The target is an Immunity protein 30 domain-containing protein from Bacteroidaceae, and the sequence shown may be one domain of it. The binder is a small protein built mostly of helices. All structures and binding effects here come from computation; none has been measured.

Target sequence: MHVDMAETDNSHNLRNRLLGRIHENDIHELCHVIQCCEDHSLLEQLYTLLFDSEKRVADNAAWLFTHLDAAHQGWLYPKCDELMQEAMSTSSETKRRLLLTLLVAQPLCEDNLRTDFLDFCMNQMISSGSSVGVRVLSMKLSFLLCRLYPELLAEFSSALEMLDDTSPLTPALRVARKNILKKIH

Starting binder sequence: MKRSEFDKELFDLLREKAKKQGIDIVLLKWSYLAEKVEKYKEEGLSEDEAMDLAIDEKLKERKEEEKKQ

Predicted complex (target, then binder):
């Protein structure tokens, strides 16, 4: 993908900003600028940067996407398959967590049910090696996909009930498990 | 983990949730609760879930301190 030559030469271009440390104030300022861009050119640039080879750039791009308002996160709805694929393949646990955060906000339906992605989420949910955030978000995504079919939901519910059999859950995992079990029963 | 800037909307929501349980949020220390809410949101909980957990944990700590007195 080519970067616009004018934007590449600009000292304020988005990629250069994402190379550096981003504070909470910076996030709100950048999101405001992106959301005010009526032709979506900054959204398109931000999406390209989500796949940048520089880890800090890609992680920051994902972080920015999670802070956009609902209307602008809706711009990602056609990208669902690409986001699922990247969440499965990325080596960045930070980026994975942020991508899963974006996917929880997607209006997931039968057309979005991929068996590879569901298996990924189910495996992450039970993996003690995954970060708490990835585990909780994977649990939520597993529910959102499995609730579409009674047989899948029954299998998920059984796995969720057994989640604490071998070791105590962290507070966030325990709350997420409890809340989802309430929705099933 | 960094402390967030003062967020009036979050403060008001935490205050109302704590009041339902008979607790003034000032007594629970705002900065502690705000830090916990941000931590639990990063761990995948919704804001509402993170607030409930942060308040519940602080209330449990107070109850345990009362038993030791």
């Amino acid at each position: 993908m080519h970067v616009d030559m004018a934007e590449t030469d600009n000292s304020h271009n988005l990629r250069n900003r994402l190379l550096g440390r981003i504070h909470e104030n910076d996030i709100h300022e950048l999101c405001h600028v992106i959301q005010c861009c009526e032709d979506h050119s900054l959204l398109e640039q931000l999406y390209t940067l989500l796949f940048d080879s520089e880890k800090r750039v890609a992680d920051n791009a994902a972080w920015l996407f999670t802070h956009l308002d609902a209307a602008h996160q809706g711009w990602l709805y056609p990208k669902c398959d690409e986001l699922m694929q990247e969440a499965m393949s990325t080596s960045s646990e930070t980026k994975r967590r942020l991508l899963l955060t974006l996917l929880v906000a997607q209006p997931l339906c039968e057309d979005n049910l991929r068996t590879d992605f569901l298996d990924f989420c189910m495996n992450q949910m039970i993996s003690s090696g995954s970060s708490v955030g990835v585990r909780v978000l994977s649990m939520k995504l597993s529910f959102l996909l499995c609730r579409l079919y009674p047989e899948l939901l029954a299998e998920f519910s059984s796995a969720l009930e057994m989640l604490d059999d071998t070791s105590p859950l962290t507070p966030a995992l325990r709350v997420a498990r409890k809340n989802i079990l309430k929705k099933i029963h | 983990m960094k402390r967030s800037e003062f967020d009036k909307e979050l403060f008001d929501l935490l205050r109302e949730k704590a009041k339902k349980q008979g607790i003034d949020i000032v007594l629970l220390k705002w900065s502690y609760l705000a830090e916990k809410v941000e931590k639990y949101k990063e761990e995948g909980l919704s804001e509402d879930e993170a607030m409930d957990l942060a308040i519940d944990e602080k209330l449990k700590e107070r109850k345990e301190e009362e038993k030791k007195q």

How does the starting design sit? It rests against helices of the target, and its modelled contacts cluster around the loop between its second and third helices. In helix 2, the binder's Glu43 packs against the target's Val132 and Ala172. In the loop, the backbone of the binder's Gly44 hydrogen-bonds to the target's Lys140, and the binder's Leu45 nestles among the target's Ala172, Val175 and Ala176. In helix 3, the binder's Glu49 forms a salt bridge with the target's Lys140, hydrogen-bonds to Asn179 and packs on Val175, while the binder's Leu53 lies on Pro171 and Val175.

This design is the first template. Each candidate is compared with the current template and replaces it only if its predicted affinity is higher.

## K29N + L45I

What happens when a loop lysine becomes asparagine and, nearer the target, leucine becomes its isomer isoleucine? Predicted affinity falls, and the template stays. The binder's Lys29 has no steady target contact, whereas Leu45 packs on the target's Ala172, Val175 and Ala176. Isoleucine is just as greasy but branches differently, so a poorer fit in that pocket is a plausible reason. The candidate's own pose is uncertain, and the two substitutions were not separated.

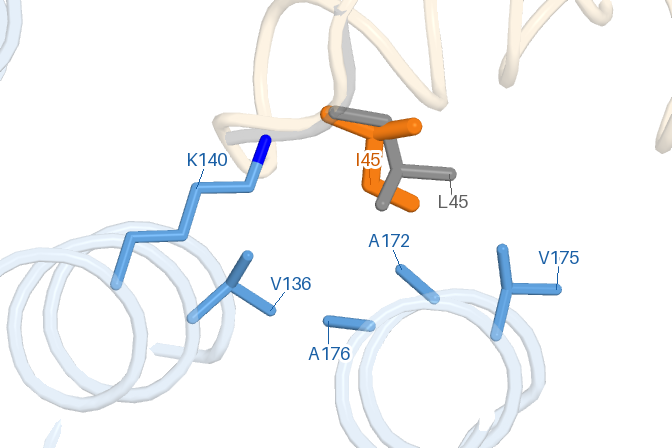
L45I laid onto the earlier design's pose, with the old side chain gray, the new one orange, and the target's Val136, Lys140, Ala172, Val175 and Ala176 blue. These views use one predicted model apiece and draw its polar contacts as dashes; the discussion ignores those that don't recur across predictions.

## L45F

Can the same loop position take a larger, aromatic side chain? Predicted affinity falls sharply, and the template is kept. This substitution stands alone, so the loss belongs to it. The binder's Leu45 fits among the target's Ala172, Val175 and Ala176; phenylalanine is also hydrophobic but bulkier, and probably too big for the space. The model offers no reliable placement for the new ring.

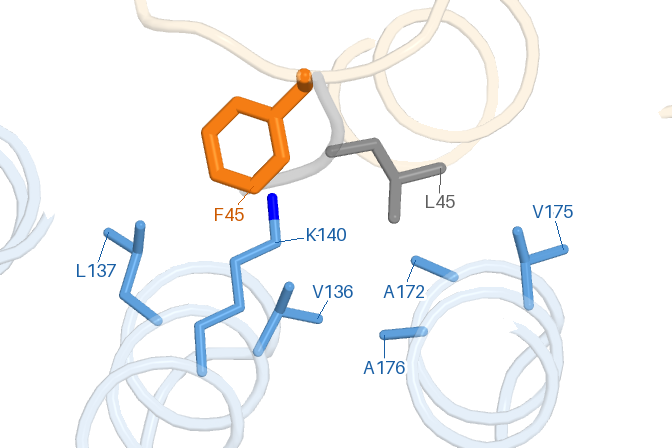
Close-up of L45F near the target's Val136, Leu137, Lys140, Ala172, Val175 and Ala176.

## K2E + E49Y

How does the design respond when a lysine near its start becomes glutamate and a helix 3 glutamate becomes tyrosine? There is a large drop in predicted affinity, so the template does not change. The binder's Lys2 makes no lasting contact with the target. Glu49 does much more, with its salt bridge to the target's Lys140, hydrogen bond to Asn179 and packing on Val175. Tyrosine carries no negative charge to pair with that lysine, which may explain the loss, although K2E could contribute too.

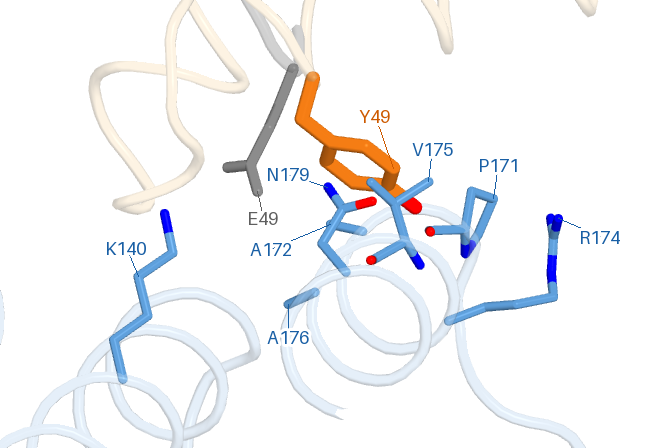
E49Y laid onto the earlier design's pose, beside the target's Lys140, Pro171, Ala172, Arg174, Val175, Ala176 and Asn179.

## E42Q + E43F

Would helix 2 do better with two neighboring glutamates replaced, one by neutral glutamine and the other by phenylalanine? Predicted affinity falls, and the template remains. The binder's Glu42 only grazes the target's Arg97 and Gly133, while Glu43 packs on Val132 and Ala172. Both substitutions remove negative charge near a target arginine, a likely cost. The pair cannot be untangled, and where the new side chains settle is unclear.

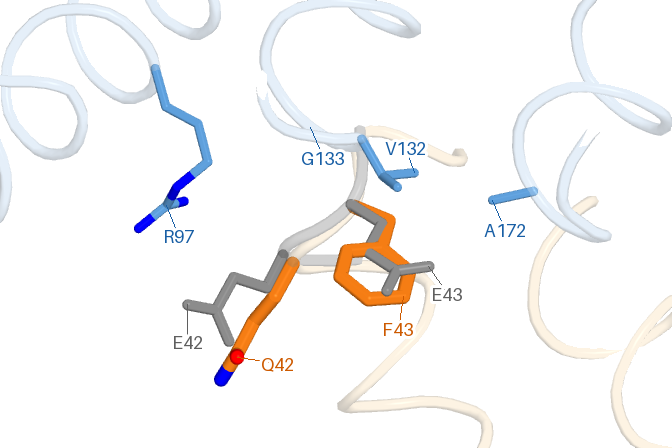
Close-up of E42Q and E43F with the target's Arg97, Val132, Gly133 and Ala172.

## E43P + E49D

What if proline enters helix 2 while the helix 3 glutamate is shortened to aspartate? Predicted affinity falls steeply, leaving the template in place. The binder's Glu43 loses its modelled packing on the target's Val132 and Ala172, and Glu49 its links to Lys140 and Asn179, with no dependable pose to replace them. Proline tends to disrupt helices, which may be part of the problem. Aspartate keeps the negative charge but is shorter, so it may share the blame.

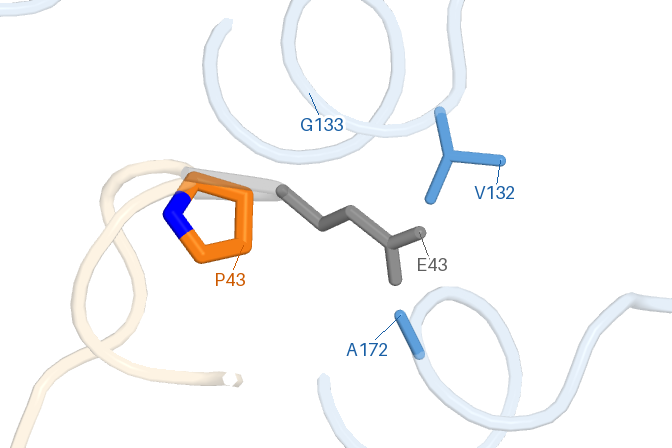
Close-up of E43P near the target's Val132, Gly133 and Ala172.

## V26E

Does it matter if a loop valine is exchanged for a charged glutamate? Predicted affinity rises, and this candidate becomes the template. Neither the binder's Val26 nor the new Glu26 has a steady contact with the target, so the interface does not explain the gain.

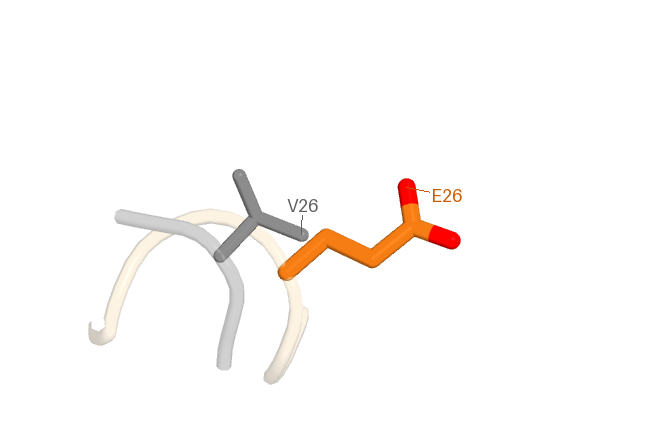
Close-up of V26E, where no target residue is close enough to be drawn.

## Y40K

Can a helix 2 tyrosine give way to lysine? Predicted affinity falls sharply, and the template holds its place. In the template, the binder's Tyr40 makes only a light contact with the target's Ala172, so the size of the loss is more than that contact would suggest. Replacing an aromatic ring with a positively charged chain is a drastic change, and it is the only one made here. The candidate's pose is too uncertain to show what goes wrong.

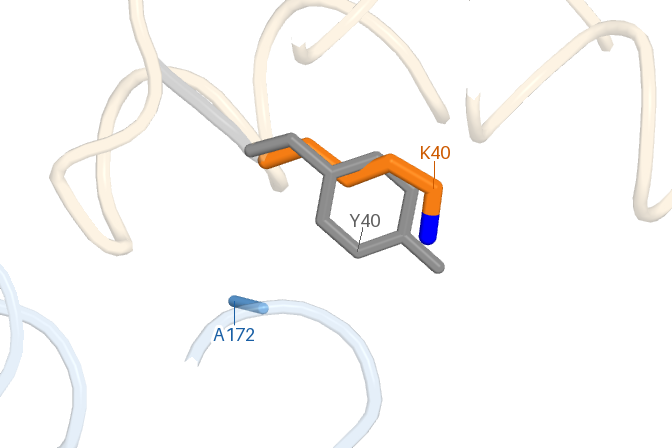
Close-up of Y40K beside the target's Ala172.

## E42S + E49R

What follows when one helix 2 glutamate becomes serine and the helix 3 glutamate becomes arginine? The outcome is a large fall in predicted affinity, and the template is retained. The binder's Glu42 has only slight contact with the target's Arg97 and Gly133, but Glu49 holds Lys140 in a salt bridge and Asn179 by a hydrogen bond. Arginine would set positive charge against the positive Lys140, a likely source of repulsion. The contribution of E42S remains open.

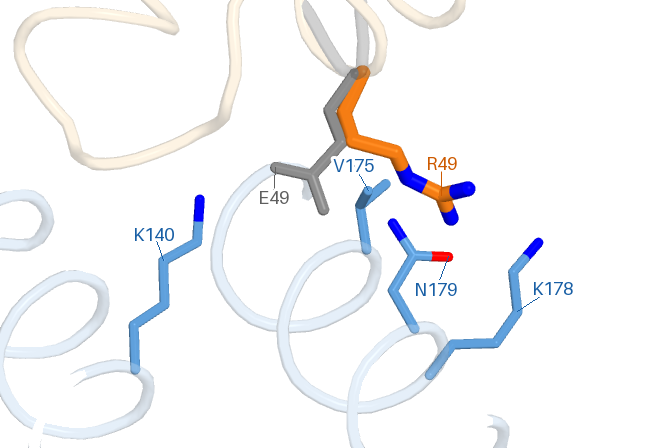
E49R laid onto the earlier design's pose, with the target's Lys140, Val175, Lys178 and Asn179.

## K2S + W30L

Could two smaller side chains help, serine near the start of the chain and leucine for a helix 2 tryptophan? Predicted affinity rises, and the pair is carried into the template. The binder's new Ser2 lightly touches the target's Asn25, which Lys2 did not contact steadily, and the backbone of the neighboring Arg3 gains a hydrogen bond to that same asparagine. These contacts may help. Position 30 has no steady target contact before or after, so any effect of W30L is unexplained.

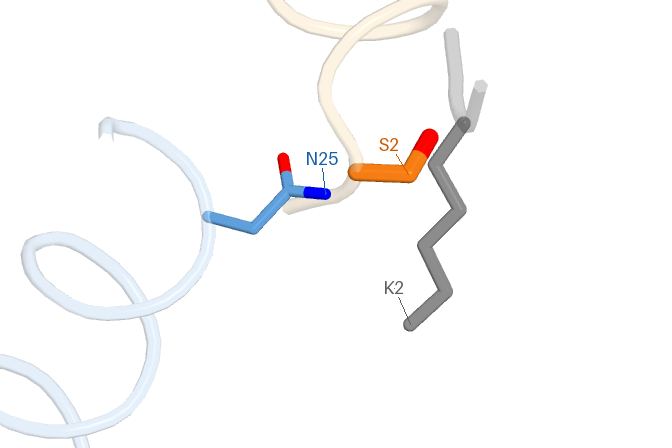
Close-up of K2S near the target's Asn25.

## Q21R + K58R

What do two arginines do, one replacing glutamine in helix 1 and the other replacing lysine in helix 3? Predicted affinity rises again, and both join the template. Neither position steadily touches the target, before or after. The binder's Glu43 even loses its packing on the target's Ala172, so the listed contacts do not account for the improvement.

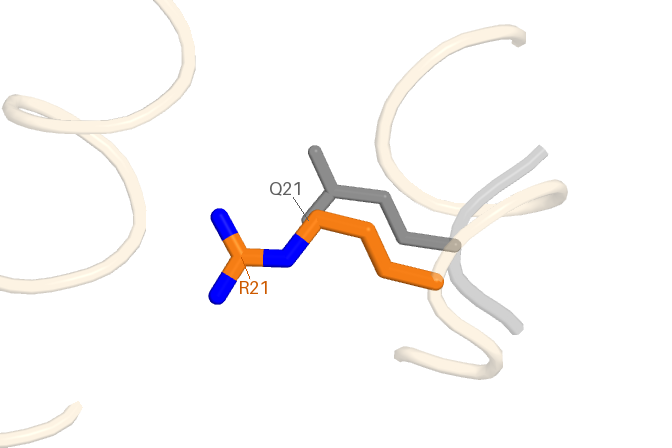
Close-up of Q21R, with no target residue close enough to be drawn.

## F6Y + S31E

Is a hydroxyl tolerated on the helix 1 phenylalanine when a helix 2 serine also becomes glutamate? Predicted affinity is essentially unchanged, and the template stays. The binder's Phe6 packs on the target's His28, while Tyr6 only brushes it. Glu43 regains packing on the target's Ala172, which may offset that weaker contact. Position 31 has no steady contact either way.

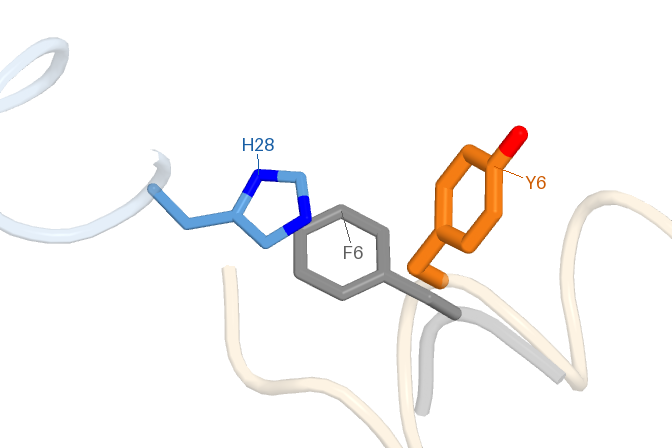
Close-up of F6Y beside the target's His28, from the candidate that also carries S31E.

## F6Y + M51L

Does the same tyrosine fare differently when its partner is a helix 3 methionine changed to leucine? This time predicted affinity falls, and the template is not replaced. The binder's Tyr6 loses steady contact with the target's His28, though Glu43 again packs on Ala172. Since F6Y came through the previous pairing without a loss, M51L is a suspect, but position 51 has no steady target contact and the cause stays unsettled.

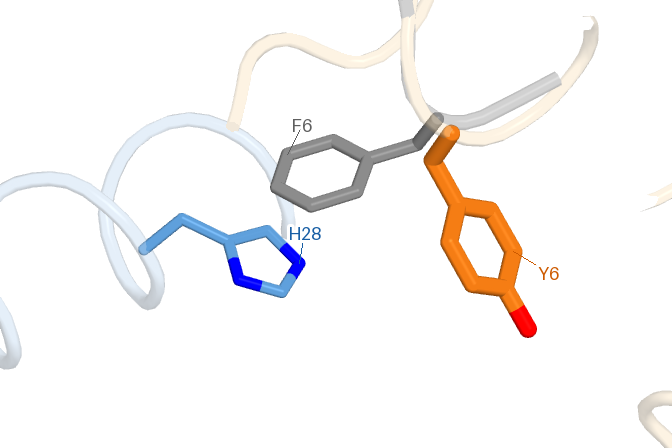
Close-up of F6Y beside the target's His28, from the candidate that also carries M51L.

## S4E + I23V

What is the effect of adding a negative charge in helix 1 and trimming a loop isoleucine to valine? Predicted affinity barely moves, and the template is unchanged. Neither binder position steadily meets the target in either version, which fits the flat result.

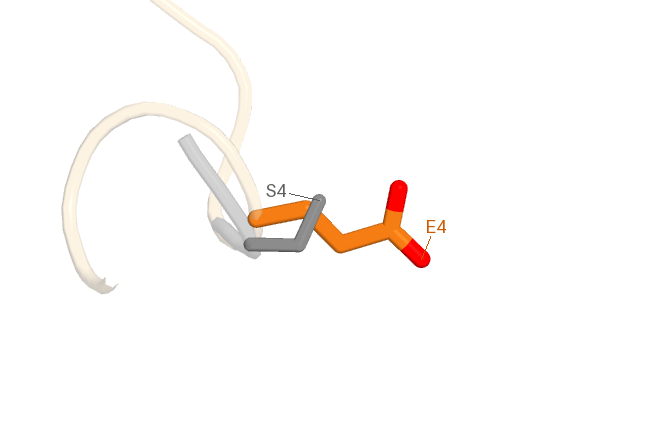
Close-up of S4E, from the candidate that also carries I23V, with no target residue near enough to be drawn.

## S4E + E9K

And if the same glutamate is paired with a charge reversal further along helix 1? Predicted affinity again stays level, and the template continues. Both positions lie away from steady target contact, so changes of charge there appear to matter little.

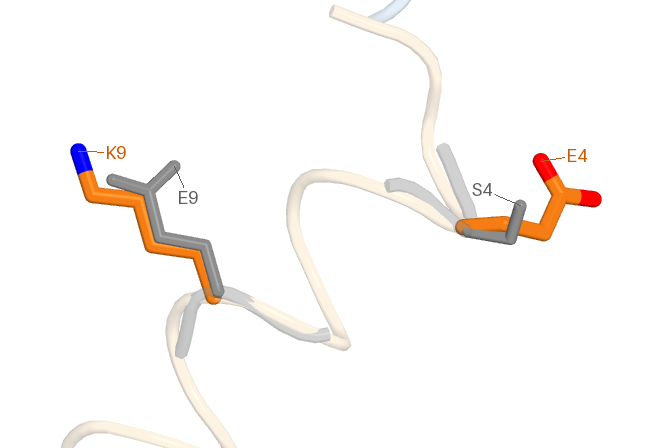
Close-up of S4E and E9K, with no target residue near enough to be drawn.

## E42W + L45W

Can bulky tryptophans serve at the end of helix 2 and in the loop that follows? They cause a sharp fall in predicted affinity, and the template survives. By now the binder's Glu42 packs on the target's Arg97 and forms a salt bridge with it, while Leu45 still packs on Ala172, Val175 and Ala176. Tryptophan cannot supply the lost charge at 42 and is probably too large at 45. The two effects are not separated, and the pose is unreliable.

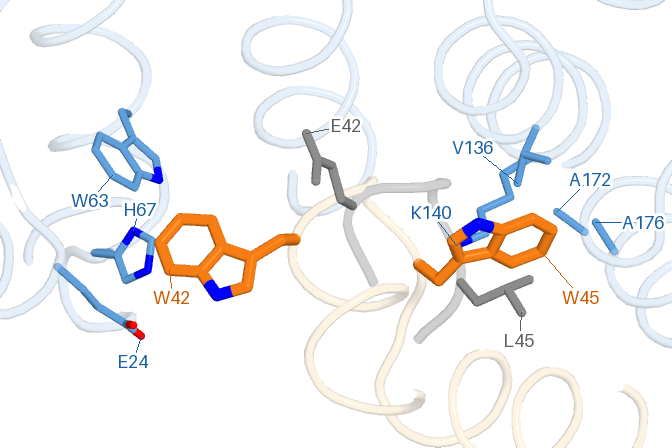
Close-up of E42W and L45W with the target's Glu24, Trp63, His67, Val136, Lys140, Ala172 and Ala176.

## S2K + R21Q

What if lysine returns at position 2 and glutamine at position 21? Predicted affinity falls, so the template keeps Ser2 and Arg21. The binder's light touch on the target's Asn25 disappears with Ser2, a possible cause. Position 21 has no steady contact in either form, and its share cannot be told.

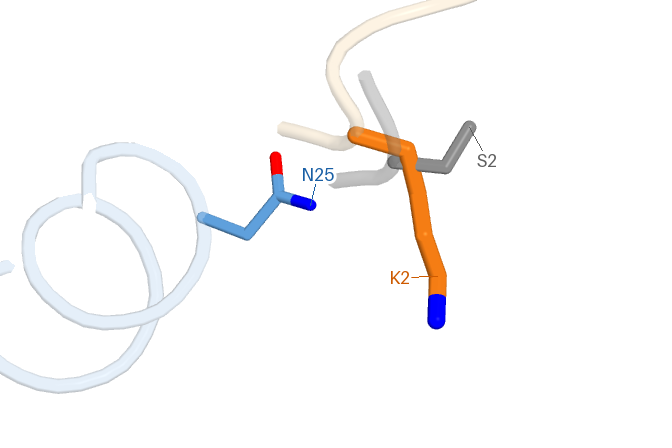
Close-up of S2K near the target's Asn25.

## E49R

With nothing else altered, can arginine replace the helix 3 glutamate? Predicted affinity falls sharply, and the template stands. Here the loss belongs to this substitution alone. The binder's Glu49 pairs with the target's Lys140 and hydrogen-bonds to Asn179; arginine reverses the charge and would probably repel the lysine.

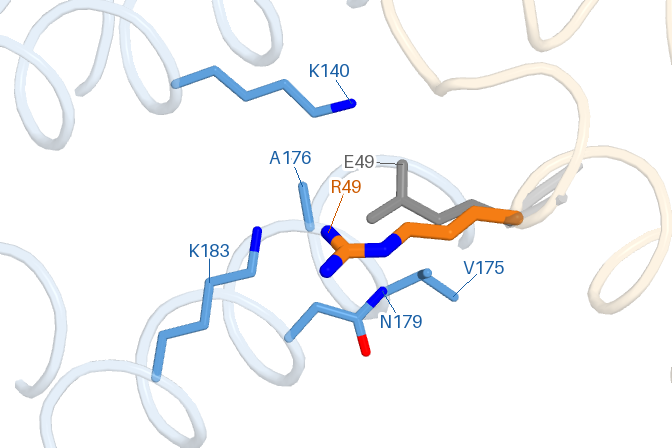
E49R laid onto the earlier design's pose, with the target's Lys140, Val175, Ala176, Asn179 and Lys183.

## What this target wants from a binder

The best design overall is the last template, which carries V26E, K2S + W30L and Q21R + K58R. Its predicted affinity is far higher than that of the starting design.

Final binder sequence: MSRSEFDKELFDLLREKAKKRGIDIELLKLSYLAEKVEKYKEEGLSEDEAMDLAIDERLKERKEEEKKQ

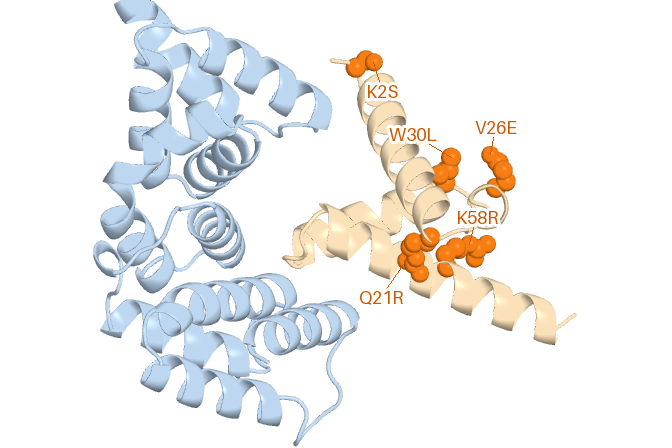
The whole final complex, with the target pale blue, the binder pale orange, and the side chains that differ from the start as orange spheres.

The predictions favor a negative, glutamate-length side chain at binder position 49, facing the target's Lys140 and Asn179. Arginine fails there even alone; tyrosine and aspartate also appear in losing candidates, though each had a partner. At position 45 they favor leucine, sized for the target's Ala172, Val175 and Ala176. Phenylalanine alone is costly, and isoleucine and tryptophan fall in company.

Helix 2 is best left with Tyr40, which in the final model packs on the target's Pro171, and with Glu42, which pairs with Arg97. Lysine at 40 is clearly unfavorable, while the evidence at 42 comes only from paired substitutions. Glu43, against the target's Val132, also seems worth keeping, since phenylalanine and proline both accompany losses. The backbone contact from Gly44 and the packing of Leu53 persist, but neither position was tested.

At the edge, an aromatic residue at position 6 suits the target's His28, with phenylalanine packing more firmly than tyrosine. A small serine at position 2 looks better than lysine near Asn25, though always with a partner change. Away from the contacts, substitutions can still raise predicted affinity, as V26E does alone, for reasons the interface does not reveal. What to avoid is positive charge facing Lys140 and oversized rings in the small pocket around Ala172 and Ala176.